Engineer: The target is a phage tail assembly protein from Acinetobacter: MKLSILGTLPVALTVLVKGKAVTSREIEFSDIDSAELIKARSSGISGDYLQIHELCAKIKLVDSKGEKHAVPYDVLAFSTSANLKKLEELEYELLVKLQAESSENQSS
The starting antibody Fv, with its heavy (HC) and light (LC) chains each numbered sequentially, is: VH: QVQLVQSGAEVKKPGASVKVSCKASGYTFTDHFIVWVRQAPGQGLEWMGDLHPYRNFTFYSENFKGRVTMTRDTSTSTVYMELSSLRSEDTAVYYCARPGDEIPFIDHWGQGTLVTVSS VL: DIQMTQSPSSLSASVGDRVTITCQASQDISDLTSWYQQKPGKAPKLLIYYILLLQDGVPSRFSGSGSGQDYTLTISSLQPEDFATYYCLQRRNGVLTFGQGTKLEIK

Modelled complex:
């Protein structure tokens, strides 16, 4: 079962979806598999920006209708660092849930 | 009000270095990266690189890699761009800029700094 | 690397004319395309972002369009204050690439 958590960013992100702006503070932060992680890491920017590629692979922007949209690297990279800090907090929260889930699966 | 105030004009000889400052105000300095763009007289805009003050991330254009260094001083809310091994072709107006609050596009510009490189 | 070829390099037009400026990428690019206006001695000003969205305070006579490799800025009825140099800008994978500019002059 793929785990995710919902969060609210300090500052909204705007992405373009089918020619229309979608602006939201709501994000879904999800677990990704090894293939997804490898793909994100191979997106080819220097190690200083690798974290942002990985975060983009783990998040979706959730609009007012509950629809989920990809967040491109440059959208997140150009956003305020307050958003990056929030995403780091959500990443830690998800890590804790994944570790708890892994322990339960081993004992079942 | 977001303001980016740059240091004054400079005249340099070939082979020297120049360090241009960009003082930010009207927002939390570490919230946004700063982009450096230059424009030679009568020419177009050319991206040089950027620095994000939060984690001191830098990313340089291949055209300037090896000659450009960007640094910051969080205590003065100031970003610096240093260009070394100057040539006459480096004569330009140098701009600092930052993205808009909620859009990932450059929206705020400094006033520009003229750097003249002549023998 | 992505190259942005902007055309025309210069253009003479009259007040009231409809003007179209194009920017062509060397390969398919992201929707992080923007347009800037620059007047002599001034820093550039953001007009259009996300290909087609107007920045606050920009008159509705400005519009943007495009997809794939081809992007267009249109001014539907030129005003005296529109005579300036215009630049497209593309951002992809952290790299910013400007077009070479289009100087719009009064005829």
């Amino acid at each position: 079962m793929k785990l995710s958590i919902l969060g609210t960013l300090p500052v909204a992100l705007t992405v373009l979806v089918k020619g229309k702006a979608v602006t939201s503070r709501e994000i879904e932060f999800s677990d990704i598999d090894s293939a997804e992680l490898i793909k994100a890491r191979s997106s080819g920017i220097s190690g200083d920006y690798l974290q942002i590629h990985e975060l983009c692979a783990k998040i979706k922007l959730v609009d007012s209708k509950g629809e989920k949209h990809a967040v491109p690297y440059d959208v997140l990279a150009f956003s305020t660092s307050a958003n990056l800090k929030k995403l780091e907090e959500l990443e830690y929260e998800l890590l804790v849930k994944l570790q708890a889930e892994s322990s339960e699966n081993q004992s079942s | 009000q977001v303001q980016l105030v740059q240091s004054g004009a400079e005249v340099k000889k070939p082979g020297a270095s120049v360090k241009v400052s960009c003082k930010a105000s009207g927002y939390t300095f570490t919230d946004h990266f700063i982009v450096w763009v230059r424009q030679a007289p009568g020419q177009g805009l050319e991206w040089m690189g950027d620095l994000h003050p939060y984690r001191n991330f830098t990313f340089y254009s291949e055209n300037f890699k090896g000659r450009v260094t960007m640094t910051r001083d969080t205590s003065t809310s100031t970003v610096y761009m240093e260009l070394s091994s100057l040539r006459s072709e480096d004569t330009a107006v140098y701009y600092c800029a930052r993205p808009g609050d909620e859009i990932p596009f450059i929206d705020h510009w400094g006033q520009g700094t003229l750097v003249t490189v002549s023998s | 690397d992505i190259q942005m070829t902007q055309s025309p390099s210069s253009l003479s037009a009259s007040v009231g004319d409809r003007v179209t400026i194009t920017c062509q990428a060397s390969q398919d690019i992201s929707d992080l395309t923007s347009w800037y206006q620059q007047k002599p001695g001034k820093a550039p000003k953001l007009l259009i972002y996300y290909i087609l969205l107007l920045q606050d305070g920009v008159p509705s006579r400005f519009s943007g369009s495009g997809s794939g490799q081809d992007y267009t800025l249109t001014i539907s009825s030129l005003q005296p204050e529109d005579f300036a140099t215009y630049y497209c800008l593309q951002r992809r994978n952290g790299v910013l690439t400007f077009g070479q500019g289009t100087k719009l002059e009064i005829k």

Analyst: All structures and binding effects here come from prediction, not laboratory measurement.

Engineer: The first variant combines HC F57->L, HC D101->T and LC R91->P. HC F57 rests on target D48 and Y49, and HC D101 grazes target V11. LC R91 lies against target F78 and salt-bridges target D74.

Analyst: Predicted binding is greatly reduced, with no reliable pose. Proline cannot keep the salt bridge and may distort CDR-L3, though any of the edits could be responsible.

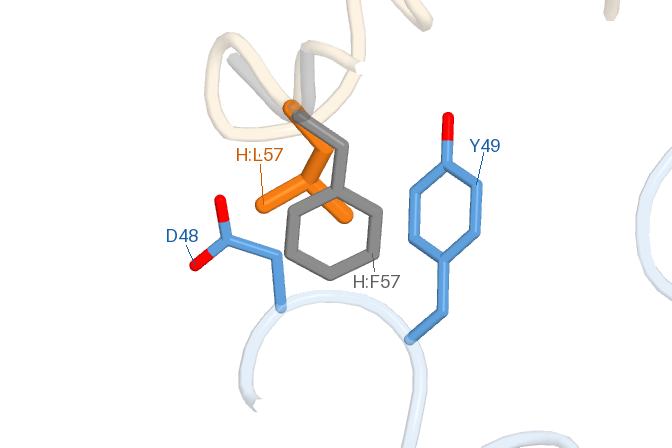
HC F57->L overlaid on the earlier pose near target D48 and Y49, with the old side chain gray, the new orange and the target blue. In every panel, a dashed line is a polar contact in that particular model; the description keeps to bonds found in a majority of the models.

Engineer: What about HC D31->Y, HC F57->L and LC Y50->R? HC D31's backbone bonds to target T80 and S81, while LC Y50 covers the target's T14–L16 strand and hydrogen-bonds to its backbone.

Analyst: This is far less likely to bind, by the model, and finds no dependable placement. Arginine may be a poor substitute for a ring on that largely nonpolar strand.

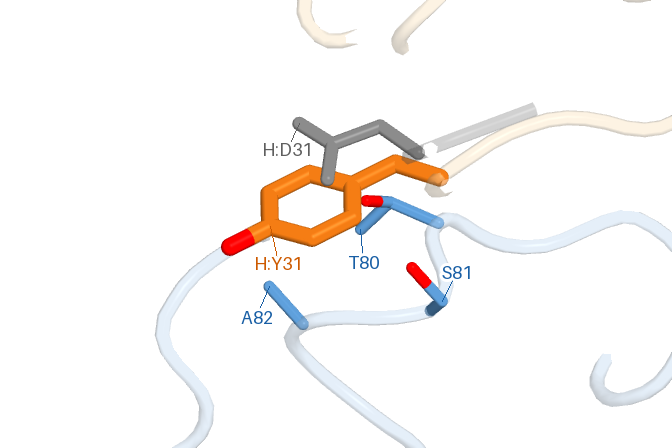
HC D31->Y overlaid on the earlier pose, beside target T80, S81 and A82.

Engineer: Next are HC Y54->T, HC P104->M and LC D31->L. The old residues touch, respectively, target S81, the V75/F78 pair and L16.

Analyst: A large predicted loss, with the pose uncertain. Removing proline may loosen CDR-H3, but its effect can't be separated from the others.

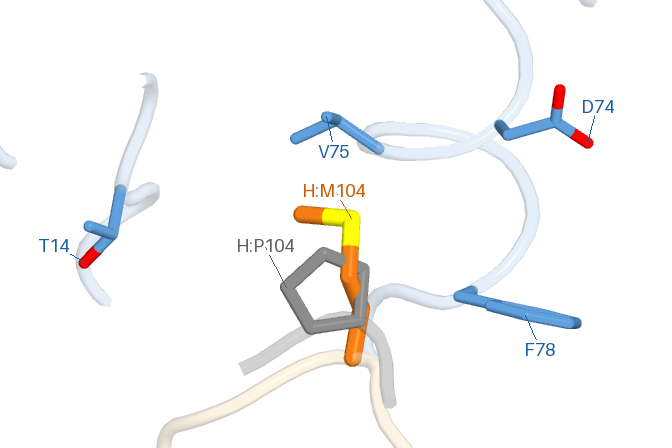
HC P104->M overlaid on the earlier pose, near target V75 and F78.

Engineer: And LC G94->H alone, in CDR-L3? The glycine offers only a backbone hydrogen bond to target D74.

Analyst: The modelled interaction gets stronger, making this the running best. Histidine keeps that bond, nestles among target Y49, Y73 and F78, and hydrogen-bonds to Y73. A polar ring seems to fill space that glycine leaves empty.

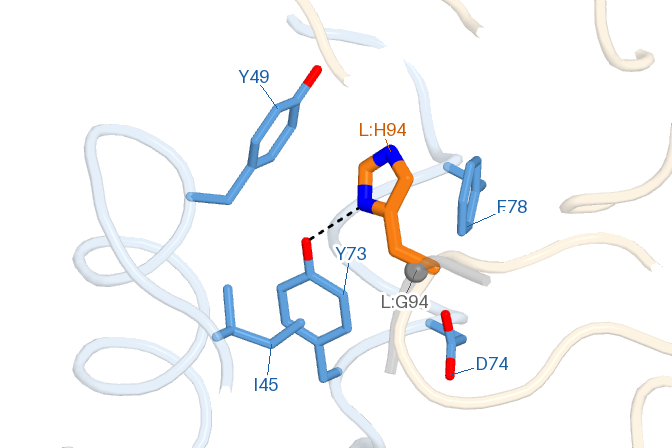
LC G94->H among target Y49, Y73, D74 and F78.

Engineer: On that design, take HC H52->D and LC L32->F. The histidine leans on target S81, the leucine on target D74.

Analyst: It is predicted to bind much more tightly, and both edits carry forward. The pose shifts, with HC D52 hydrogen-bonding to the side chain and backbone of target S81, and LC F32 reaching target V75 as well as D74. Better polar pairing and broader packing could both contribute.

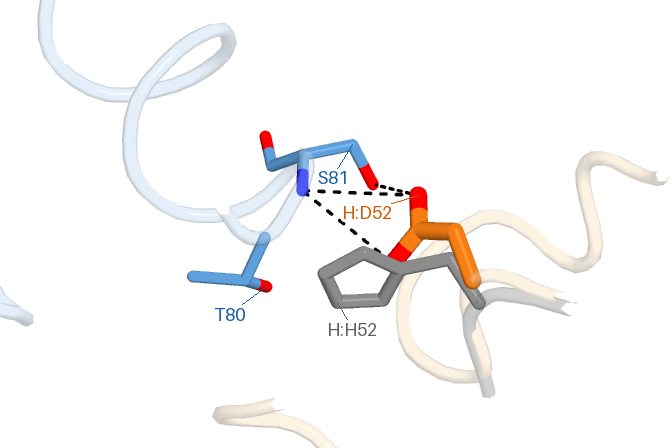
HC H52->D beside target T80 and S81, with the old binder overlaid on the new pose.

Engineer: Suppose we add HC F33->N, HC D52->F and LC F32->L. HC F33 contacts target F78 and S79, and the other two hold the contacts just described.

Analyst: Predicted binding is reduced. In a shifted pose, HC N33 bonds to target A77's backbone, HC F52 meets target Y49, and LC L32 keeps only target D74. These probably fail to replace the lost packing and HC D52's bonds.

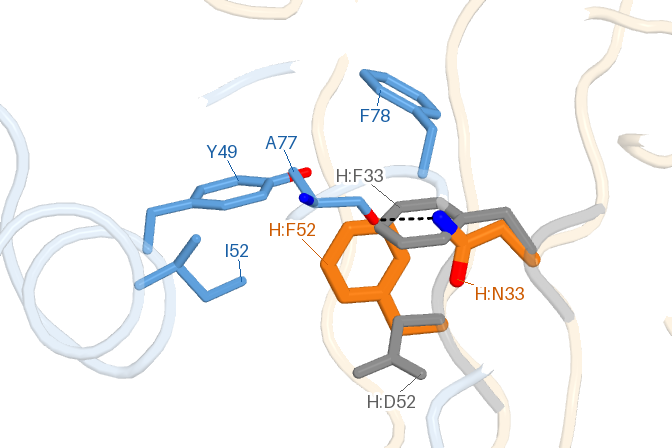
HC D52->F and HC F33->N near target Y49, A77 and F78, with the old binder overlaid on the new pose.

Engineer: How about LC L52->W with LC R91->Q? The leucine touches target L16. The arginine lies against target D74 and F78, bonding to D74's backbone.

Analyst: The modelled interaction weakens. Tryptophan meets target G19 instead, and glutamine only skims D74 and F78. Being shorter and neutral, it may suit that acidic spot less well.

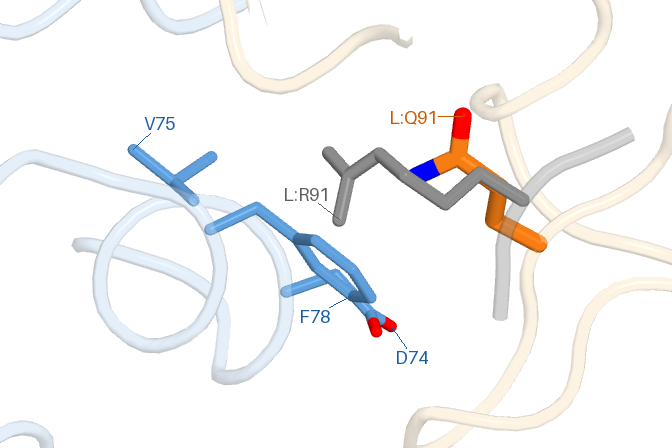
LC R91->Q near target D74, V75 and F78.

Engineer: Consider HC D31->Q, HC E102->I and LC N93->V. HC D31 now touches target V11. HC E102 contacts target T23 and bonds through its backbone to T14. LC N93 meets target I45, with a backbone bond to D74.

Analyst: Predicted binding drops sharply. Valine preserves both contacts, but glutamine and isoleucine hardly reach the target, and CDR-H2 loses packing on target S81 and K85. The damage may therefore lie mainly with the heavy chain.

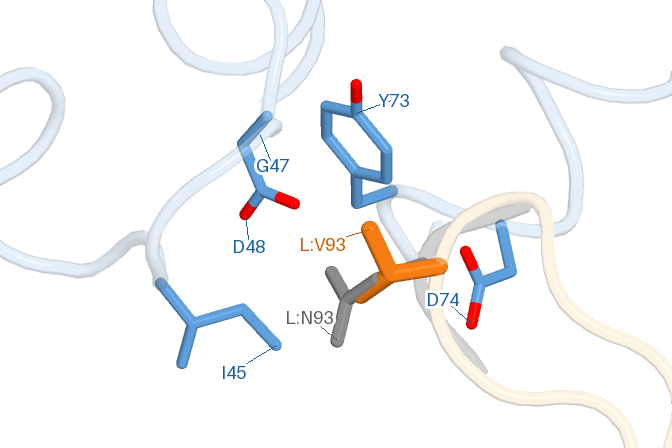
LC N93->V near target I45, Y73 and D74.

Engineer: Then HC P104->N, HC F105->Y and LC D31->Y? Both CDR-H3 residues just brush target F78, the proline also T14, while LC D31 sits against target L16.

Analyst: By the model, binding becomes much less likely, and no pose is trustworthy. Both variants that replace HC P104 and LC D31 lose heavily, so loop shape or crowding near L16 may matter.

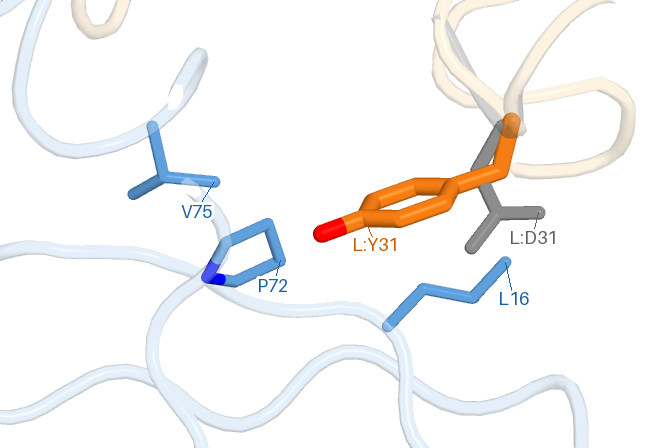
LC D31->Y overlaid on the earlier pose, near target L16, P72 and V75.

Engineer: In CDR-L2, what do LC Y50->S and LC L52->G do? The tyrosine spans target T14–L16 and bonds to T14's backbone, and the leucine adjoins target L16.

Analyst: They bring a large predicted loss. Serine scarcely reaches L16, glycine makes no lasting contact, and LC H94 loses target Y73. Such small residues apparently leave the strand uncovered.

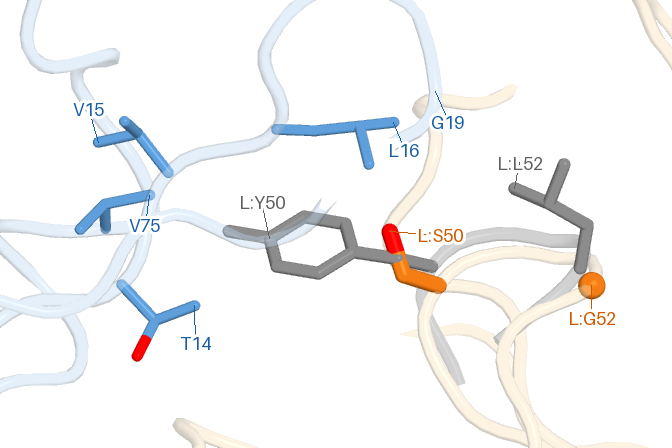
LC Y50->S and LC L52->G beside target T14, V15, L16 and G19.

Engineer: Now HC D31->E and HC F59->Y, where the old residues touch target V11 and Y49 respectively.

Analyst: Predicted binding is essentially unchanged, so the running best stays. Both contacts persist, plausibly because the charge and the ring are preserved.

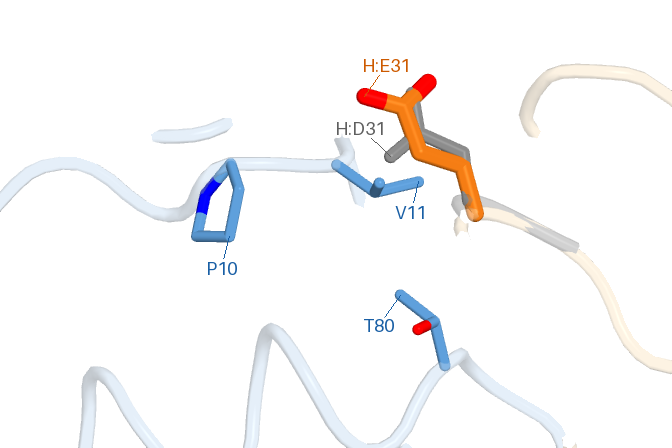
HC D31->E near target P10, V11 and T80.

Engineer: What of HC D31->Q, HC F33->L and HC Y54->H? They replace contacts with target V11, with F78 and S79, and with S81, A82 and K85, respectively.

Analyst: The modelled interaction stays about level, and nothing carries forward. Leucine retains F78 and histidine S81. HC Q31 makes backbone bonds to target T80 and S81, perhaps offsetting the bonds HC D52 loses.

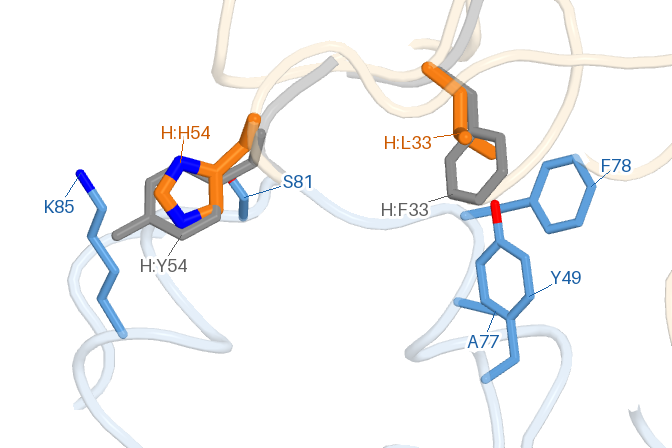
HC Y54->H and HC F33->L near target F78, S81 and K85, with the old binder overlaid on the new pose.

Engineer: And LC F32->Y by itself? That CDR-L1 ring rests on target D74 and V75.

Analyst: It is predicted to bind more weakly. Tyrosine keeps both contacts and adds a hydrogen bond to V75's backbone, so the contacts don't explain the loss. Shedding water from the hydroxyl might cost more than the bond repays.

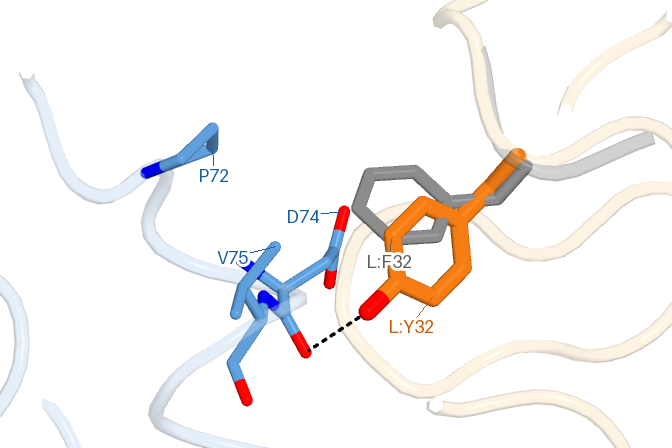
LC F32->Y beside target P72, D74 and V75.

Engineer: Take HC F33->L, HC F57->R and HC D101->E. HC F33 touches target F78 and S79, HC F57 now touches target S81, and HC D101 grazes target V11.

Analyst: Predicted binding is improved, and all three enter the running best. Arginine stretches along target D48, Y49 and I52, hydrogen-bonding to Q51 and D48's backbone. Leucine keeps F78, glutamate remains marginal, and HC D31 regains its backbone bonds. Arginine's long stalk and polar tip look the likeliest cause, though no variant isolates it.

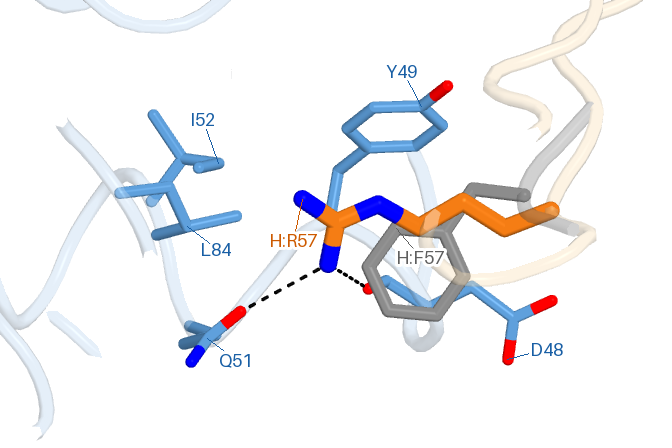
HC F57->R near target D48, Y49, Q51 and I52, with the old binder overlaid on the new pose.

Engineer: From there, how do HC F59->R and LC L53->S fare? The phenylalanine lies against target I45 and Y49, while the leucine hardly touches target A21.

Analyst: The modelled interaction gets much weaker. Arginine abandons that patch and merely brushes target F78, while serine stays peripheral. HC Y54 and HC R57 also lose hydrogen bonds. The greasy patch probably prefers a ring.

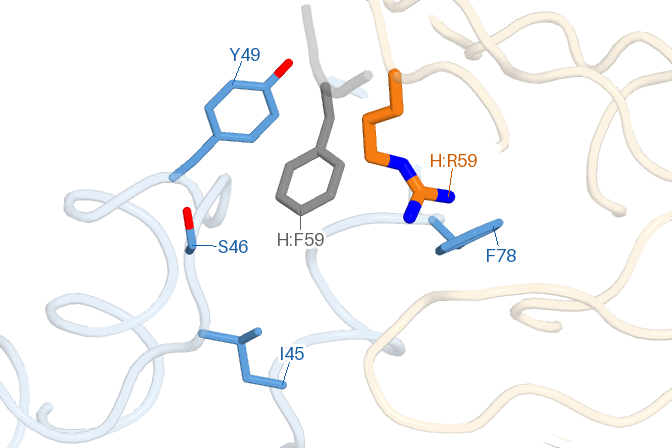
HC F59->R near target I45, Y49 and F78.

Engineer: What about HC E102->M, LC R91->K and LC H94->V? The glutamate now touches target V11. The arginine salt-bridges target D74 and contacts F78, and the histidine occupies the target's aromatic cluster.

Analyst: Predicted binding falls steeply. Methionine moves to target T14 and T23. Lysine keeps the packing but not the salt bridge, and valine loses target Y49, F78 and the bond to Y73. Charge and hydrophobicity alone seem insufficient without the right shape.

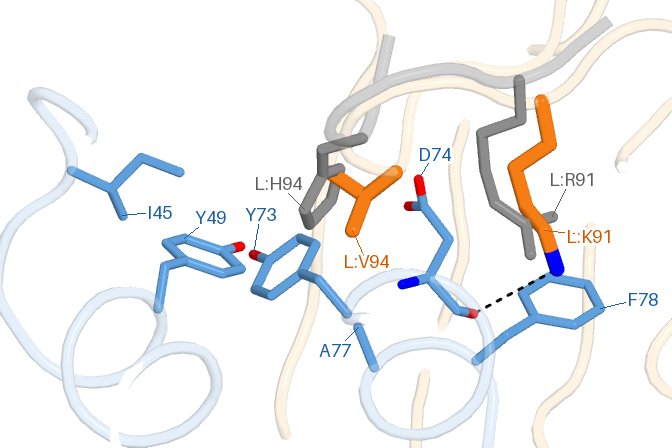
LC H94->V and LC R91->K near target Y49, Y73, D74 and F78.

Engineer: And LC F32->V alone? The ring now covers target P72, D74 and V75.

Analyst: That gives a predicted loss. Valine reaches only D74, and HC R57 loses target Q51 and I52. With tyrosine also predicted weaker, this site seems to want a large, wholly nonpolar side chain.

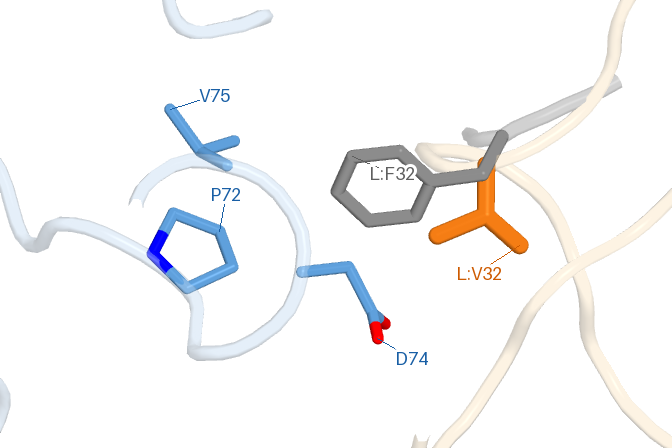
LC F32->V beside target P72, D74 and V75.

Engineer: Which design comes out best overall?

Analyst: The one carrying HC F33->L, H52->D, F57->R and D101->E with LC L32->F and G94->H. It has a confident modelled interface and is predicted to bind far more tightly than the start: VH: QVQLVQSGAEVKKPGASVKVSCKASGYTFTDHLIVWVRQAPGQGLEWMGDLDPYRNRTFYSENFKGRVTMTRDTSTSTVYMELSSLRSEDTAVYYCARPGEEIPFIDHWGQGTLVTVSS VL: DIQMTQSPSSLSASVGDRVTITCQASQDISDFTSWYQQKPGKAPKLLIYYILLLQDGVPSRFSGSGSGQDYTLTISSLQPEDFATYYCLQRRNHVLTFGQGTKLEIK

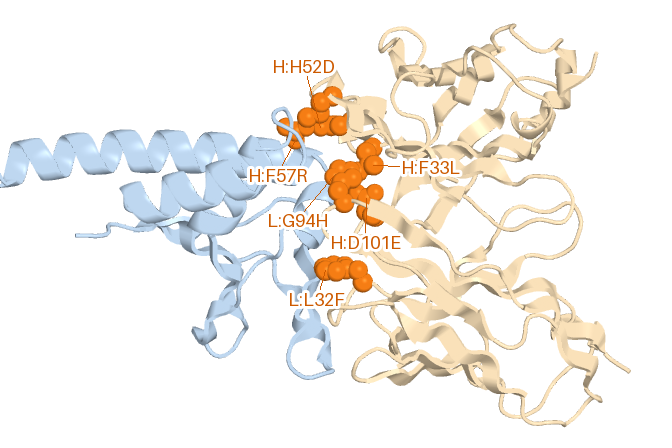
The whole final complex, target pale blue and binder pale orange, with side chains that differ from the start as orange spheres.

Engineer: So what does this target want from a binder?

Analyst: The predictions favor surrounding target D74 and F78, with arginine at LC 91, histidine at LC 94, phenylalanine at LC 32, and nonpolar packing from HC L33 and HC P104. They favor rings at LC 50 for the target's T14–L16 strand and at HC 59 for target I45 and Y49. HC R57 suits target D48–I52, while HC Y54 and HC R55 engage target E88. Aspartate appears to suit HC 52, although its bonds vary with the pose.

They argue against shrinking the side chains at LC 32, 50 or 94, adding a hydroxyl at LC 32, putting charge at HC 59, or replacing LC R91 or HC P104. Only the preferences at LC 32 and the gain from LC H94 rest on single edits; the others are inferred from combinations and contacts.